Shaping a minibinder for a Sphingomonas Hpt domain

The target was an Hpt domain-containing protein from Sphingomonas. Its site was largely helical, a patch of greasy side chains and small residues bordered by charges.

Target sequence: MATAYRQDDENDMAAATRLCGRIAVLEADLPTLSLDRLMQRVVEIRGTARLHGLSAVVGIAAELATAIGRDGRAALIRPYLAGLREACGCAPGDDHAVHALLASISVRFAD

Starting binder, 66 residues in three helices: PSRIYSLMKSVFLLALRAYRKGNKELMKDALEVFQELAKANKDEISDETMKEIIREAVEEFLEEIQ

The two are predicted to dock like this:
């Protein structure tokens, strides 16, 4: 009986949906969040994603944390957030740049 | 202190707070991010600087729980 796998899948999809909401709130808060609080929110997203086996989300969150450490409030933060939403299964706000970012991260993450 | 210094300290504080709340998974992920940031910024973050960051984070945490 594979009930545990189906329950885990449903729980993981519910977590992905909750992460969509948290990512949307994070994006809305960007103009007012301190950089330290932004980093903490990203680490929390990564941790939740890891707990639920959302590997693409883990990879994108890890890349975002590294980018924040390197560049601070560089413009790339919003593309990473869009990529996180797409990886969680929310509708992306856009377009080719988001898909290119996800493809680039998926290749590195697959290694 | 530099940007990376402050970010690393805040991540270590997150790990300590997670540990206190019993969230061992978040603690582990925060510590992993801490180490990843240190490695990515080796030119700025020596081993001595990393120890100082940890000391400051622990001091802040201990004041917080007093």
């Amino acid at each position: 009986m594979a009930t545990a796998y189906r329950q885990d899948d449903e729980n993981d999809m519910a977590a992905a949906t909750r992460l969509c909401g948290r990512i949307a709130v994070l994006e809305a808060d960007l103009p007012t969040l301190s950089l330290d609080r932004l980093m903490q929110r990203v680490v929390e997203i990564r941790g939740t994603a890891r707990l639920h086996g959302l590997s693409a989300v883990v990879g994108i969150a890890a890349e975002l944390a590294t980018a924040i450490g390197r560049d601070g409030r560089a413009a790339l933060i919003r593309p990473y957030l869009a990529g996180l939403r797409e990886a969680c299964g929310c509708a992306p706000g856009d377009d080719h740049a988001v898909h290119a970012l996800l493809a680039s991260i998926s290749v590195r993450f697959a290694d | 202190p530099s940007r990376i210094y402050s970010l690393m300290k805040s991540v270590f504080l997150l790990a300590l707070r997670a540990y206190r709340k019993g969230n061992k998974e978040l603690m582990k992920d925060a510590l992993e991010v801490f180490q990843e940031l240190a490695k990515a910024n080796k030119d700025e973050i020596s081993d001595e600087t990393m120890k100082e960051i940890i000391r400051e984070a622990v001091e802040e945490f201990l004041e917080e729980i007093q």

All structures and binding effects described here were computed, not measured. Each round edited the best design so far, called the parent. Residues belong to the binder unless labeled as the target's.

Round 1 made D29→L in helix 2, where the aspartate lay against target G47 and formed a salt bridge with target R50. The edit was predicted to destabilize the complex severely, and no reliable pose emerged. Leucine cannot pair with arginine, so the lost charge was the likely cause.

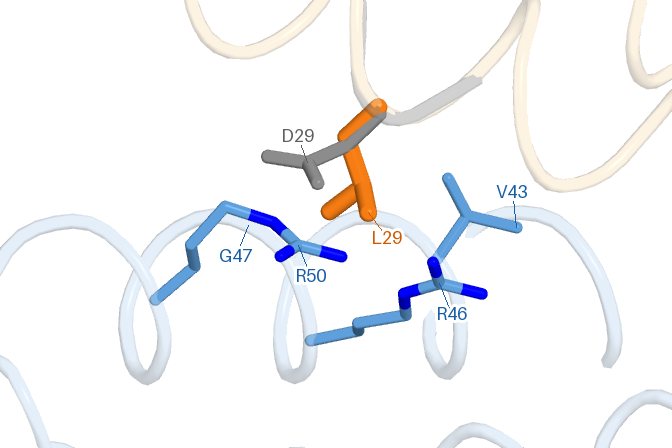
D29→L overlaid on the parent's pose near target R46, G47 and R50, with the old side chain gray, the new one orange and target residues blue. Throughout, dashed lines are the polar contacts of just the one model drawn; only those that persist from model to model count as bonds in the text.

Round 2 tried I4→F/L7→D/E36→S. In helix 1, I4 touched target G69 and L7 nestled against target L35, M39 and I68; in helix 2, E36 paired with target R46. The variant was predicted to bind far worse. Burying a charge among greasy residues and giving up a salt bridge were both plausible costs.

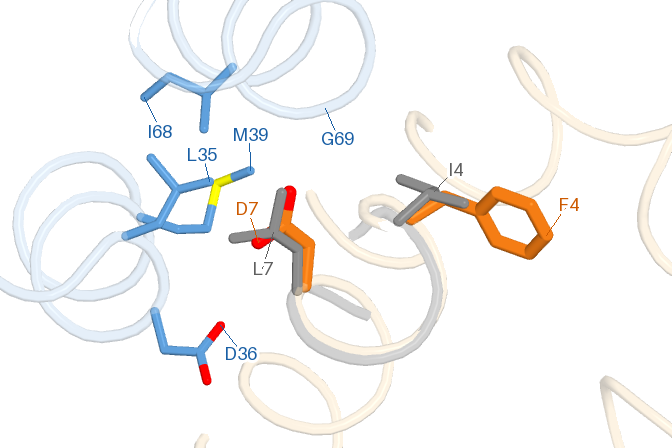
L7→D and I4→F overlaid on the parent's pose near target L35, M39, I68 and G69.

In round 3, L37→T changed a helix 2 leucine resting on target M39. This was computed to be strongly unfavorable. The shorter, more polar threonine probably covered the methionine poorly.

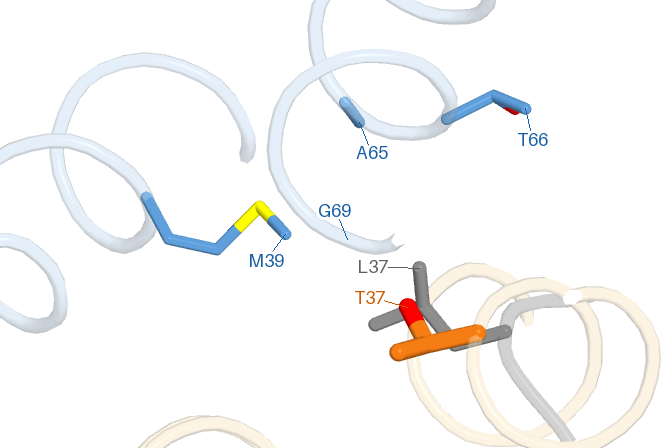
L37→T beside target M39, A65 and T66.

Round 4 combined S10→A/E25→N/K28→N/E63→R. Only S10, in helix 1, had steady contacts, lying against target D36 and Q40 with a backbone hydrogen bond to the latter. The set was predicted to be beneficial and became the parent. A10 kept the serine's contacts, N25 grazed target L51, and N28 and R63 made no lasting contact. Alanine's preference for helices may have contributed, but no edit could be credited alone.

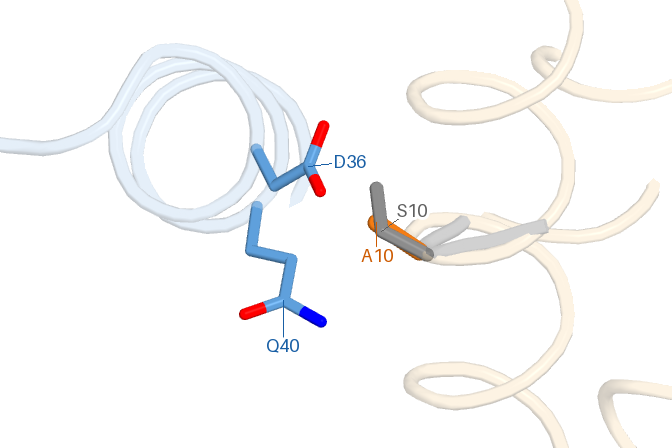
S10→A beside target D36 and Q40.

Round 5 brought L7→I/A10→G/L26→H. L7 sat on the target's greasy patch, A10 on target D36 and Q40, and L26, in helix 2, on target V43 and E44. Together the edits were expected to hurt badly. Glycine may have loosened helix 1, and isoleucine, which branches close to the backbone, may have fitted the patch poorly.

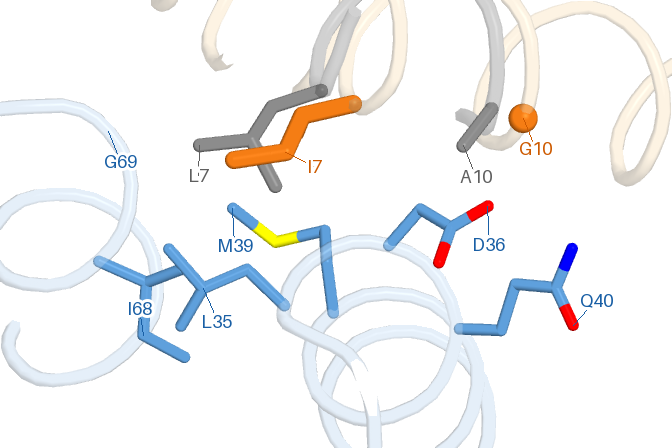
L7→I and A10→G near target L35, D36, M39, Q40 and I68.

Round 6 used L7→I/A10→S/N25→E/N28→K, changing the leucine on target L35, M39 and I68, the alanine by target Q40, the asparagine near target L51 and one without steady contacts. Predicted binding was far worse. Three edits restored starting residues, so suspicion fell on isoleucine, though undoing much of round 4 could also have mattered.

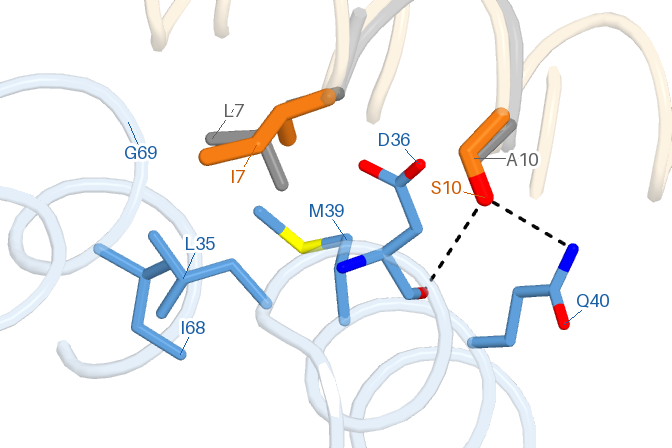
L7→I and A10→S near target L35, D36, M39, Q40 and I68.

Round 7 tested L14→Y/E32→D/V33→A. L14, in helix 1, spanned target Q40, V43 and E44. In helix 2, E32 formed salt bridges with target R46 and R50, and V33 touched target V43 and R46. The combination was predicted to be highly deleterious. Tyrosine might have crowded the interface, while the shorter aspartate and alanine might have fallen short of their partners.

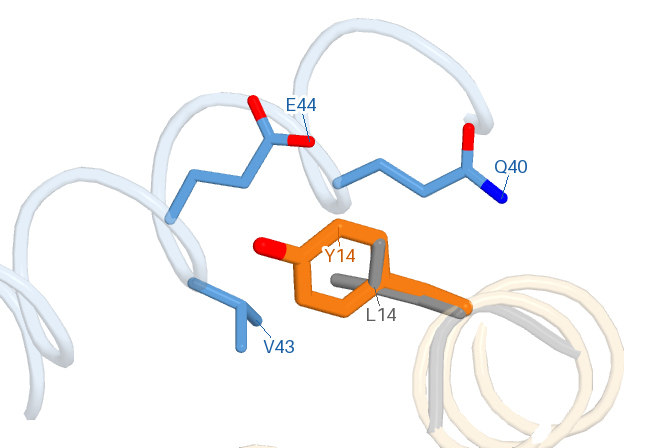
L14→Y overlaid on the parent's pose near target Q40, V43 and E44.

In round 8 the edits were R3→N/S6→D/R17→K/A40→T. Along helix 1, R3 lay on target L35, D71 and G72 and hydrogen-bonded to the backbone of target R70, S6 hydrogen-bonded to target D36, and R17 sat near the like-charged target R37. A40 had no steady contact. The changes were computed to be very unfavorable. Asparagine lacks arginine's reach, and D6 would probably have repelled target D36.

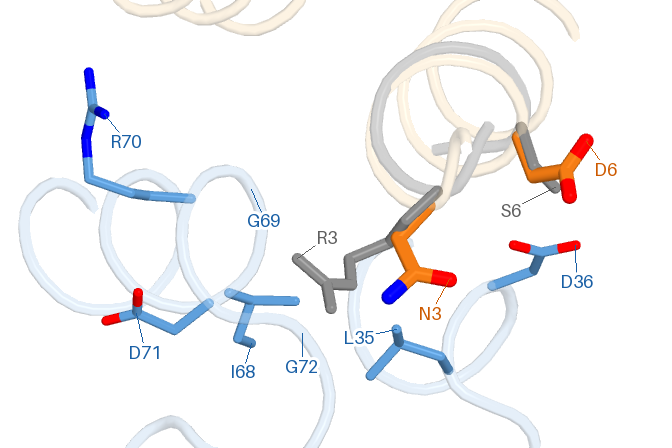
R3→N and S6→D near target L35, D36, R70, D71 and G72.

Round 9 introduced V11→Y/L37→F/A40→L. V11 and L37 met target M39 from helices 1 and 2, while A40 had no regular partner. The variant was predicted to destabilize the complex greatly. All three side chains grew, which suggested overcrowding around the methionine or within the binder.

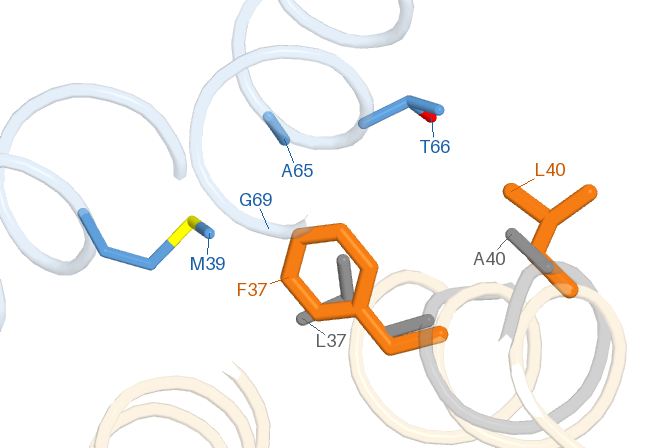
L37→F and A40→L overlaid on the parent's pose near target M39, A65, T66 and G69.

Round 10 made Y5→F/A10→S/N28→K/M50→D. Of these, only A10 consistently touched the target, at its D36 and Q40. The set was expected to hurt considerably. The contacts offered little explanation, since the starting serine had made the same ones. An aspartate at position 50 may have disturbed helix 3 and the binder's fold.

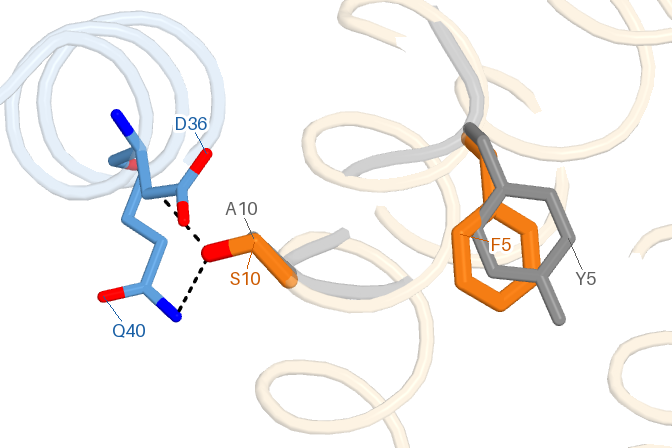
A10→S and Y5→F, with target D36 and Q40.

Round 11 made the single edit L7→M, at the leucine against target L35, M39 and I68. It was predicted to bind much worse. Methionine is also greasy but longer and more flexible, so this spot seemed to depend on leucine's shape.

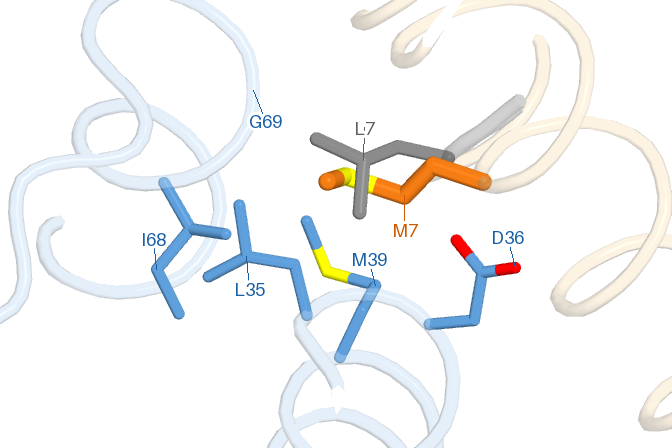
L7→M near target L35, M39 and I68.

Round 12 tried R3→K/L7→F/L14→M. R3 reached the backbone of target R70, L7 filled the greasy patch, and L14 lay across target Q40, V43 and E44. A large loss in binding was predicted. Each edit kept its chemical class but changed shape, and phenylalanine may have been too bulky for the patch.

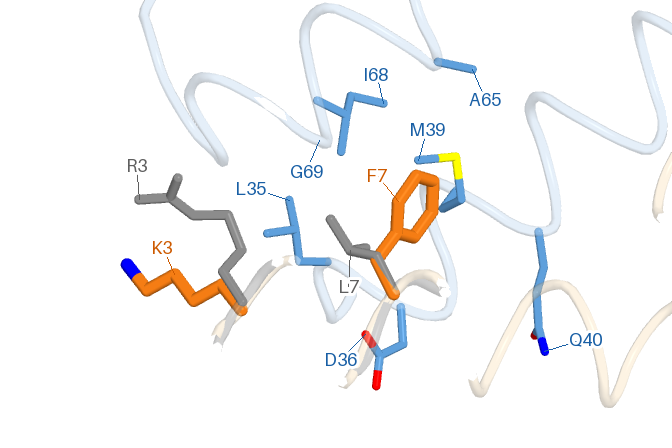
L7→F and R3→K overlaid on the parent's pose near target L35, M39, I68 and G69.

In round 13, V33→T replaced the valine touching target V43 and R46. The edit was predicted to stabilize the complex and was carried forward. T33 still rested on target V43 and now hydrogen-bonded to target R46, which also gained a salt bridge from D29. Threonine has valine's shape with a hydroxyl in place of a methyl, which likely suited this border between greasy and charged surface.

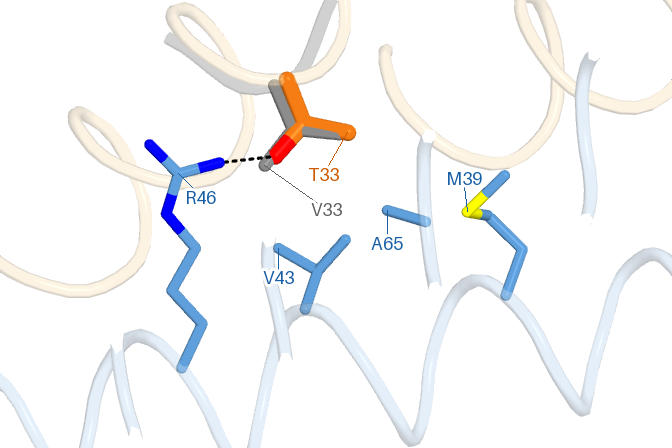
V33→T near target M39, V43 and R46.

Round 14 combined L26→Q/D29→E/T49→L. L26 contacted target V43 and E44, D29 lay along target G47 and paired with target R46 and R50, and T49, in helix 3, had no steady contact. The variant was predicted to bind better and became the parent. Q26 hydrogen-bonded to the backbone of target V43 while still touching target E44. E29 kept the aspartate's contacts, L49 made no lasting ones, and E32 lost its bridge to target R50. The new hydrogen bond and the longer acid may have contributed, but neither was tested alone.

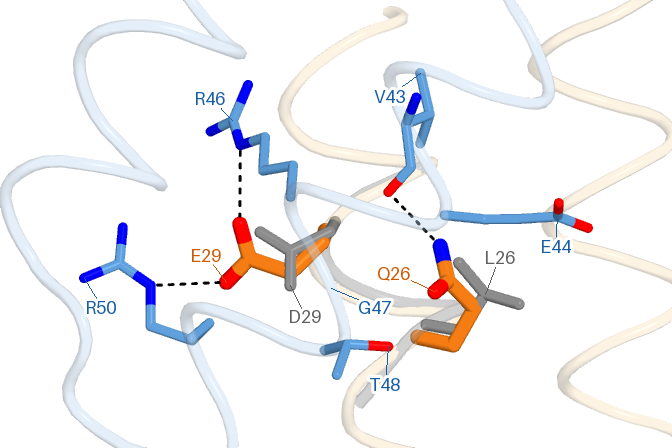
D29→E and L26→Q near target V43, E44, R46, G47 and R50.

Round 15 tested V11→I/N25→H/A30→F/L37→E. V11 and L37 flanked target M39, N25 by now hydrogen-bonded to the backbone of target G47 and leaned on target L51, and A30, in helix 2, just brushed target V43. The set was predicted to be strongly deleterious. A charge beside the methionine and a large ring at position 30 were both plausible causes.

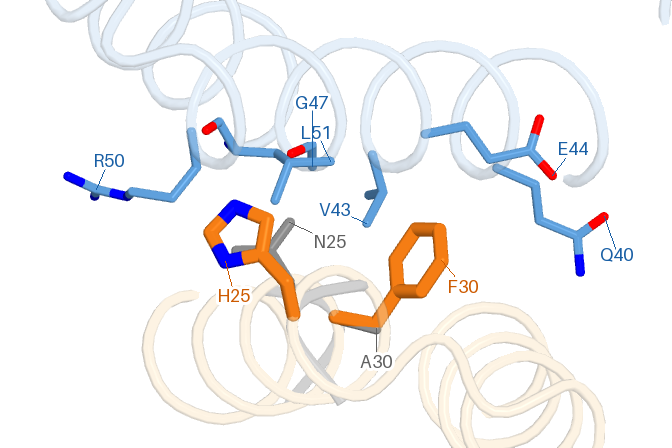
N25→H and A30→F overlaid on the parent's pose near target V43, G47 and L51.

Round 16 made A30→Q alone, at the alanine skimming target V43. It was computed to be highly unfavorable. As with phenylalanine, there was probably too little room for a larger side chain.

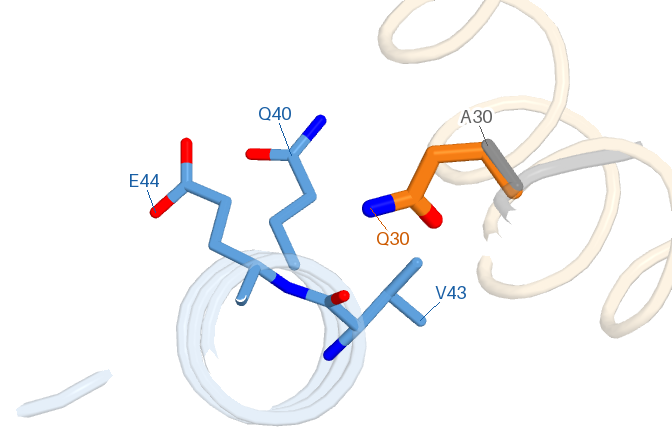
A30→Q overlaid on the parent's pose near target Q40, V43 and E44.

The best design came from round 14 and carried S10→A/E25→N/L26→Q/K28→N/D29→E/V33→T/T49→L/E63→R. It was predicted to bind far better than the start, with a confidently modelled interface. None of the rejected variants had a dependable pose, so their explanations remained inferences.

Final sequence: PSRIYSLMKAVFLLALRAYRKGNKNQMNEALETFQELAKANKDEISDELMKEIIREAVEEFLREIQ

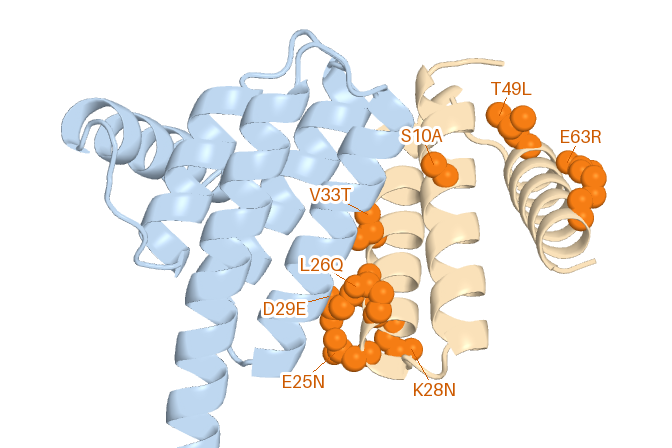
The final complex, with the target pale blue, the binder pale orange and side chains that differ from the start as orange spheres.

The predictions favored a closely fitted greasy center: L7 against target L35, M39 and I68, V11 and L37 on target M39, and L14 over target V43. Leucine at 7 and 37 was worth keeping, since even methionine at 7 or threonine at 37 was expected to hurt badly. Alanine suited positions 10 and 30, with clearer evidence at 30.

Around that center, the predictions favored polar partners: E29 for target R46 and R50, E32 and E36 for target R46, and above all a threonine at 33 that could touch target V43 while bonding to target R46. R3, N25 and Q26 reached the target's backbone, and S6 met target D36, though none was tested alone. The changes to avoid, by these predictions, were removing the acid at 29, enlarging position 30 and, less certainly, placing charges or aromatic rings in the greasy center.